Q: The target is a DUF3081 domain-containing protein from uncultured Endozoicomonas sp.

Target sequence: MEQHIDLHKCHYAFATILSDGEKTDRGYCLNGVWAESLDDGYTVRLFDGVSELLIFFHNKYELNSPDTATAEKFMASVCRIAERTSPKTKE

Starting minibinder: SSREERLARFLELLDKVLNKEEEIFSYAEQVEAARAAGDTALIAELQGKINKLAAEIGKLAAEMGELFDRYREVLRKMWQALQRYVKEVNQ

Predicted complex (target, then binder):
């Protein structure tokens, strides 16, 4: 199954983890998802114990996971975090 | 709460930044096509649009940095990367 990744939601999840998460040795963690920026400062990493999503400049990304089902579970966790502060809500 | 309001505002601005970056990338592709066609007037017009969007992103990033201190260094690095990219496109 192809992964359809909404990078806007991934960035929202990253910001939410930094805002609401607990500080750890590897960035911040919220609901079992960690967020850190890499040494270059502009590549952001979302990860759990088995999967990671790297988001690069130019809206490029790399999703590393042992299989599709695991990748889907990881991305669902990321999306749930993003939905806590839905960025599409307009006032 | 004030924290929730600041995060919501931050995410609203982040969405605008991400959309403007996508526009810049799209215009940059058109610059490459215009260069191949030798259309110097179109090149100048597209570069103007890119420069305006980059300036708008810089203003949004400054406001975002005031709202969310933990994200400030990430924003600075992303802004520096965008400025380098725009400089390359304008060459």
């Amino acid at each position: 199954m192809e992964q359809h990744i909404d990078l806007h939601k991934c960035h929202y999840a990253f910001a939410t983890i930094l805002s609401d998460g607990e500080k750890t040795d590897r960035g911040y963690c919220l609901n079992g998802v960690w967020a850190e920026s890499l040494d270059d400062g502009y590549t952001v990493r979302l990860f759990d114990g088995v999967s990671e999503l790297l988001i690069f400049f130019h809206n490029k990304y790399e999703l590393n996971s042992p299989d599709t089902a695991t990748a889907e579970k990881f991305m669902a966790s990321v999306c749930r975090i993003a939905e806590r502060t839905s960025p599409k809500t307009k006032e | 709460s004030s924290r929730e309001e600041r995060l919501a505002r931050f995410l609203e601005l982040l969405d605008k930044v991400l959309n403007k970056e996508e526009e810049i990338f799209s215009y940059a592709e058109q610059v490459e096509a215009a260069r191949a066609a030798g259309d110097t007037a179109l090149i100048a017009e597209l570069q103007g649009k890119i420069n305006k969007l980059a300036a708008e992103i810089g203003k949004l990033a400054a406001e975002m940095g005031e709202l969310f201190d933990r994200y400030r260094e990430v924003l600075r690095k992303m802004w520096q990367a965008l400025q380098r990219y725009v400089k390359e496109v304008n060459q």

A: All structures and binding outcomes here are computed predictions, not measurements.

Q: What happens with L11I and R70K in the binder's first and third helices?

A: The mutant ranks about the same, so the starting design stays. Ile11 keeps leucine's contacts with the target's Tyr12 and Thr85 and adds Pro87. Lys70 still hydrogen-bonds to the backbone of target Leu18 but loses arginine's bond to Tyr28. Either both conservative changes are tolerated or their effects cancel.

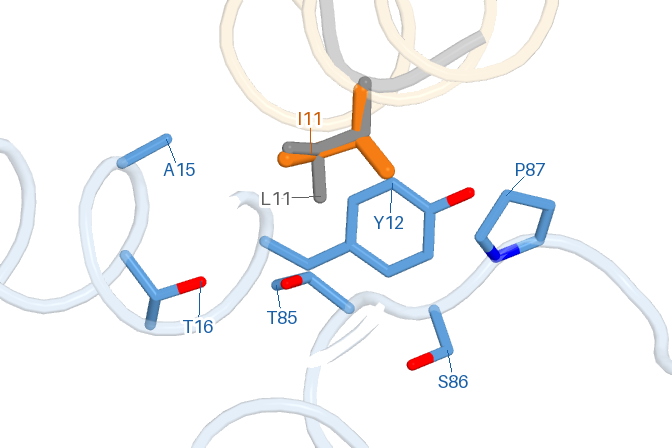
L11I beside target Tyr12, Thr85 and Pro87, with the old side chain gray, the new one orange and target residues blue. Each close-up shows one of several predicted models, with close polar atoms joined by dashes; only those that persist from model to model count as bonds in the text.

Q: And R3Y with E4A, at the start of the first helix?

A: This ranks far worse. Arg3 forms a salt bridge with the target's Asp20 and bonds to the Ser19 backbone. Tyrosine still bonds to Ser19 but has no charge to pair with Asp20, a plausible cause. Binder position 4 makes no lasting target contact either way.

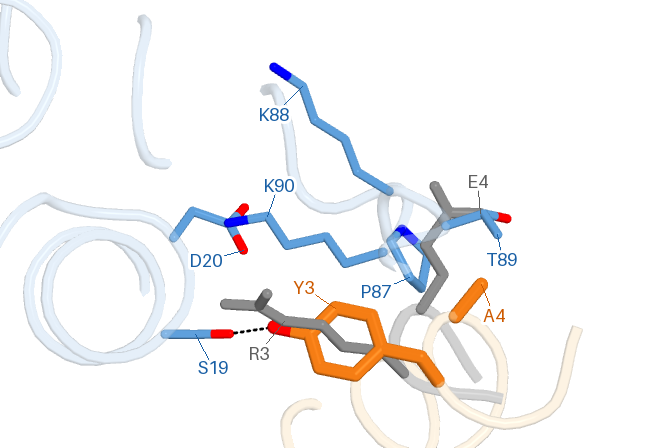
R3Y and E4A with target Ser19 and Asp20.

Q: How does L11Q with Y71N fare?

A: It is predicted to impair binding. Gln11 keeps the target's Tyr12 but loses Thr85. In the third helix, Asn71 trades tyrosine's contact with target Phe14 for Leu18, and binder Phe68 loses contacts nearby. Both new side chains are polar and may suit these largely nonpolar patches poorly.

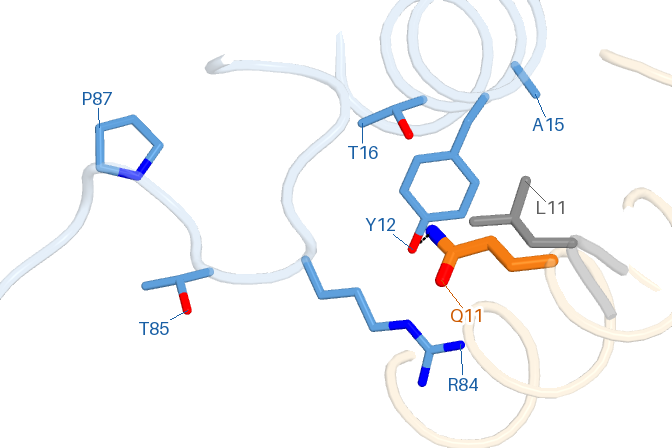
L11Q near target Tyr12 and Thr85.

Q: What about R3Y with Y85F?

A: The mutant ranks far worse. In the third helix, Phe85 lies against the target's Phe57 and His58 just as tyrosine does. Tyr3 hydrogen-bonds to target Asp20, but the salt bridge and the Ser19 bond are gone. Two large drops now share R3Y, suggesting that arginine matters, though neither isolates it.

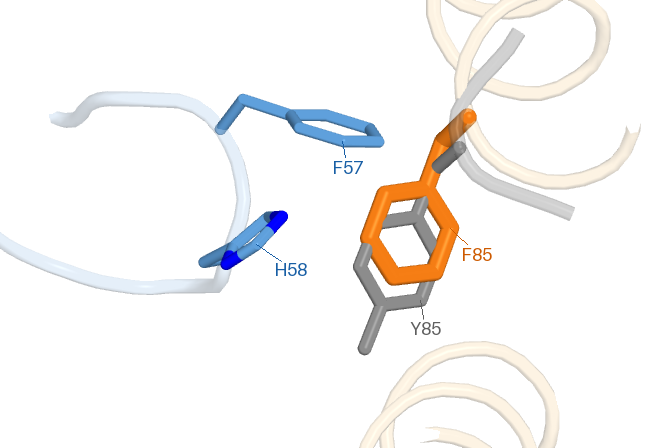
Y85F beside target Phe57 and His58.

Q: What do F10D and K77Q do?

A: They are predicted to impair binding. Binder Phe10 covers Ala15 on the target's helix, a contact that the short, charged aspartate loses. In the third helix, Lys77 rests against the target's Gly41 and Tyr42, while glutamine reaches only Gly41. Either loss could contribute.

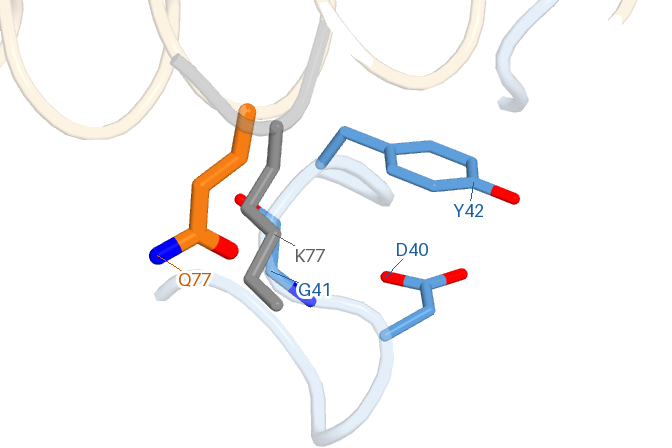
K77Q near target Gly41 and Tyr42.

Q: Suppose the first helix takes L14F and L18F?

A: That ranks far worse. Binder Phe14 shifts from the target's His11 and Tyr12 to His8 and His11, while Phe18 gives up His11 for Asn59. Neighboring binder residues lose contacts too, including Asp15's bond to target Tyr12. The rings may be too bulky for these closely packed helices.

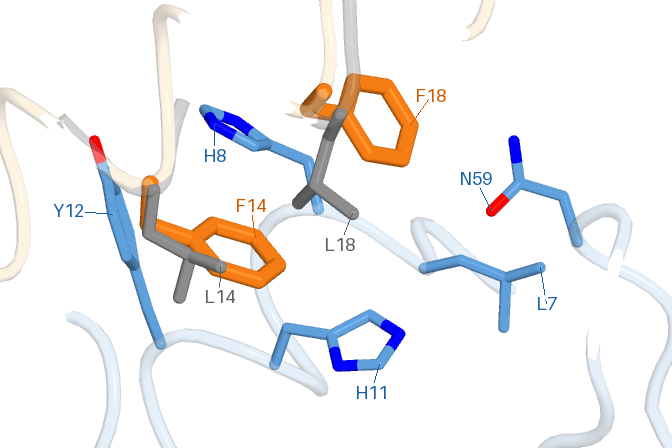
L14F and L18F with target His8, His11, Tyr12 and Asn59.

Q: How about L11V with K77L?

A: Binding is predicted to suffer. The shorter Val11 touches the target's Tyr12 but misses Thr85, and Leu77 keeps Gly41 but misses Tyr42. Glutamine loses the same contact at each position, so reach may matter more than polarity alone.

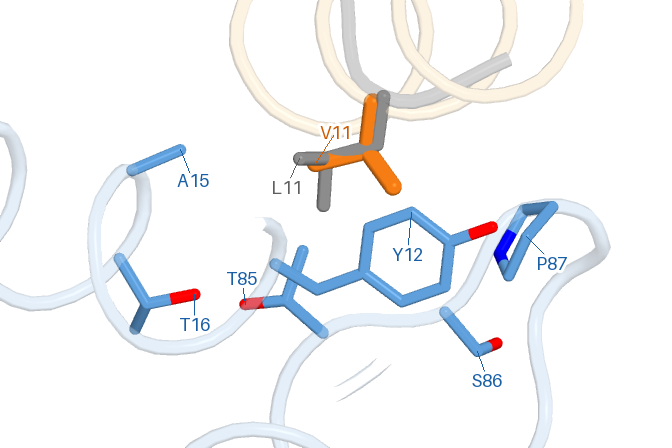
L11V near target Tyr12 and Thr85.

Q: What comes of D15R and M78R?

A: The mutant ranks better and becomes the best design so far. In the first helix, Arg15 only grazes the target's Tyr12, giving up aspartate's hydrogen bonds to His8 and Tyr12. In the third, Arg78 lies against target Tyr42 as methionine does, and binder Leu7 gains target Ala15. Arginine can pair favorably with an aromatic ring, but the contacts do not clearly explain the gain.

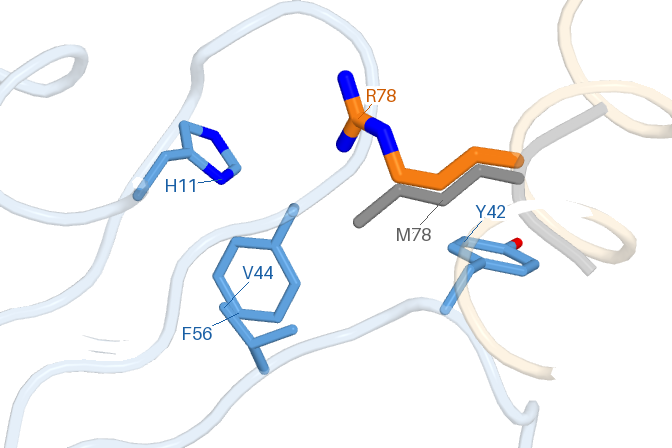
M78R near target Tyr42 and Val44.

Q: With those arginines in place, what do F10L and A81I do?

A: The ranking is essentially unchanged, and neither is kept. Leu10 only brushes the target's Ala15, while Ile81 in the third helix adds Gly41 and Tyr42 to alanine's contact with target Phe57. Added packing at one site may offset thinner packing at the other.

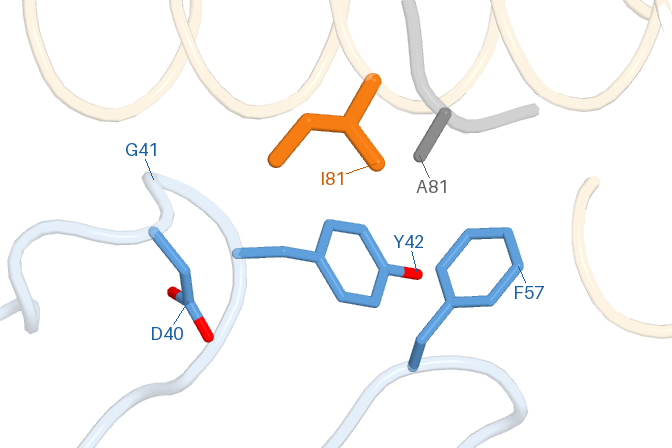
A81I among target Gly41, Tyr42 and Phe57.

Q: And E12M with L14H?

A: These are predicted to impair binding greatly. Binder position 12 has no stable target contact before or after. His14 keeps the target's His11 but loses Tyr12, and binder Glu22 and Arg70 lose bonds to target His8 and Tyr28. A polar ring may be a poor substitute for leucine here.

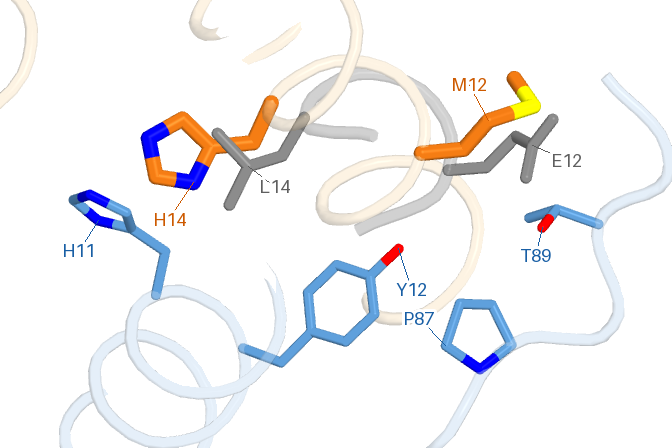
L14H and E12M with target His11 and Tyr12.

Q: How do R70Y and A81E fare in the third helix?

A: They rank worse. Arg70 bonds to the target's Leu18 backbone and Tyr28, whereas tyrosine merely skims Leu18. Glu81 adds contact with target Tyr42 but puts a negative charge near Asp40. The lost bonds or the new charge could be responsible.

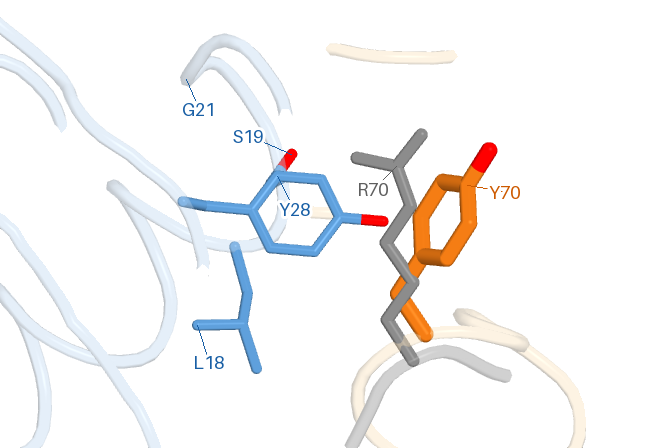
R70Y near target Leu18 and Tyr28.

Q: What about L18F with L82M?

A: This mutant ranks far worse. Binder Phe18 still touches the target's His8 and His11, and Met82 in the third helix still touches target Phe57, so the contacts offer no explanation. Both mutants containing L18F fall sharply, which hints at a poorly fitting ring.

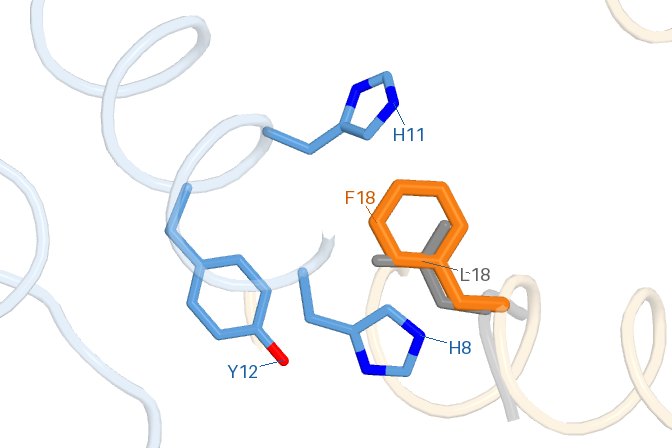
L18F beside target His8 and His11.

Q: And L18I with R70K?

A: The pair is predicted to impair binding. Ile18 keeps the target's His8 and His11, but binder Leu11, Leu14 and Glu22 each lose a contact. Lys70 again lacks the bond to target Tyr28. Since R70K appears earlier without a net cost, isoleucine's branching near the backbone is the likelier problem, although the backgrounds differ.

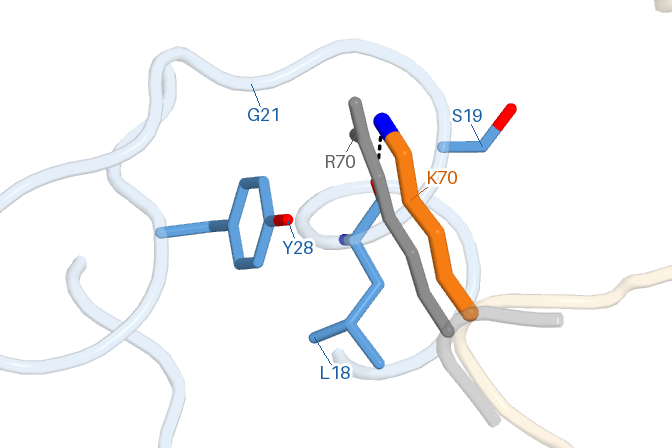
R70K near target Leu18 and Tyr28.

Q: What happens with N19E and L75Y?

A: The mutant ranks better, and both changes join the best design so far. In the first helix, Glu19 hardly touches the target's His8, like asparagine before it. In the third, Tyr75 reaches target Phe14, where leucine has no steady contact. Binder Glu21 also gains a hydrogen bond to target Tyr42. The new aromatic packing is a plausible benefit, though neither change is tested alone.

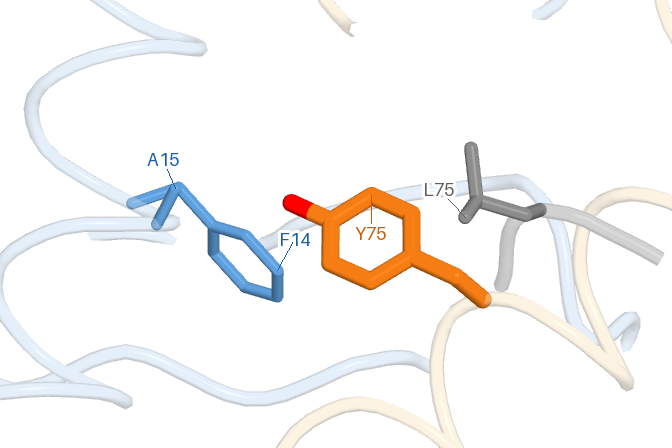
L75Y beside target Phe14 and Ala15.

Q: From there, what do L14M and R78A do?

A: They rank far worse, and no reliable bound arrangement is predicted, so the new contacts are unknown. Beforehand, Leu14 sits against the target's His11, and Arg78 both packs against and hydrogen-bonds to target Tyr42. Alanine cannot supply such side-chain bonds, and flexible methionine may fit less snugly than leucine.

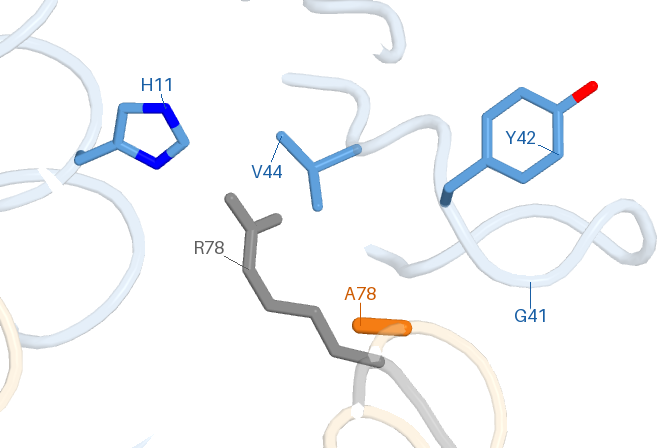
R78A with target Gly41, Tyr42 and Val44.

Q: How about E21F with A81V?

A: Binding is predicted to be much impaired. Phe21 touches the target's Phe57 but gives up glutamate's bond to Tyr42, while Val81 contacts both target residues. Binder Arg78 loses a bond to Tyr42, and Tyr75 loses target Phe14. The larger isoleucine at 81 brings no net cost earlier, so disrupted bonding around Tyr42 seems likelier than crowding by valine.

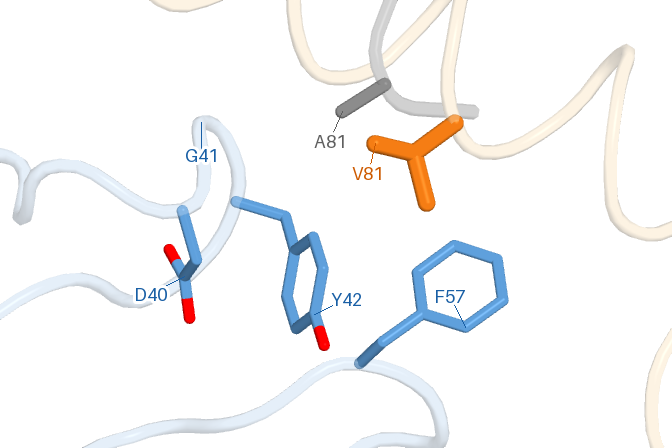
A81V among target Gly41, Tyr42 and Phe57.

Q: And F68L with Y71P?

A: This ranks better and becomes the best design so far. In the binder's loop, Leu68 barely meets the target's Ser19, as phenylalanine does. Pro71 keeps target Leu18 and Ser19 but loses tyrosine's packing and backbone bond at Ala15, which binder Tyr75 now touches. Proline often suits a helix's first turn and may steady it while making room for Tyr75. That is an inference, and F68L may contribute.

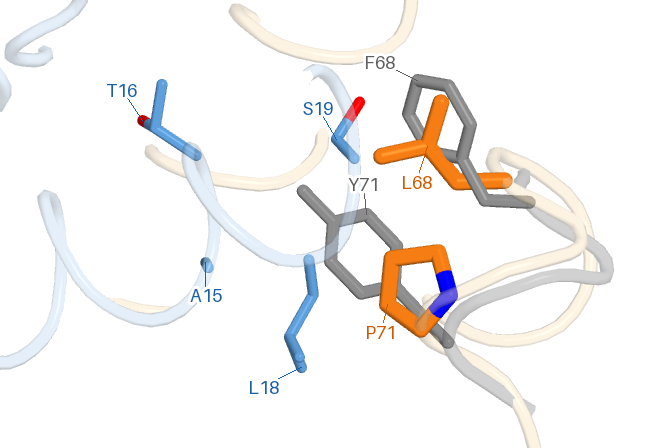
Y71P and F68L near target Ala15, Leu18 and Ser19.

Q: Which design is best overall?

A: That last mutant, which ranks far better than the start and has a confidently predicted interface. It carries D15R, N19E, F68L, Y71P, L75Y and M78R.

Final sequence: SSREERLARFLELLRKVLEKEEEIFSYAEQVEAARAAGDTALIAELQGKINKLAAEIGKLAAEMGELLDRPREVYRKRWQALQRYVKEVNQ

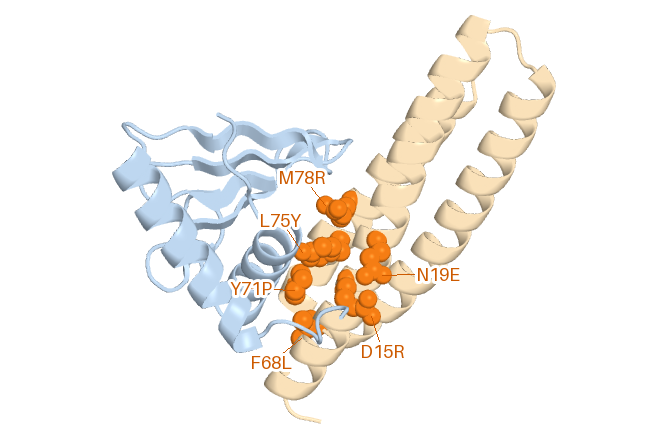
The final complex, with the target pale blue, the binder pale orange and side chains that differ from the start as orange spheres.

Q: What does this target want from a binder?

A: With the caution that changes come in pairs, the predictions favor two helices covering the target's helix from His8 to Ser19 and its aromatic patch at Tyr42 and Phe57.

On the binder's first helix, they favor Arg3 near target Ser19 and Asp20, a nonpolar residue at 10, leucine or isoleucine at 11, and leucines at 14 and 18 against target His11. Arg15 lies on target Tyr12, while Glu21 and Glu22 hydrogen-bond to target Tyr42 and His8.

On the third helix, they favor Arg70 bonding to the target's backbone, a compact Pro71, Tyr75 against target Phe14 and Ala15, and Arg78 on target Tyr42. Binder Phe25 and Tyr85 cover target Phe57 and His58.

They disfavor mutants with tyrosine at binder position 3, aspartate at 10, valine or glutamine at 11, replacements for Leu14 or Leu18, shorter side chains at 77, or changes that strip the side-chain hydrogen bonds to target Tyr42.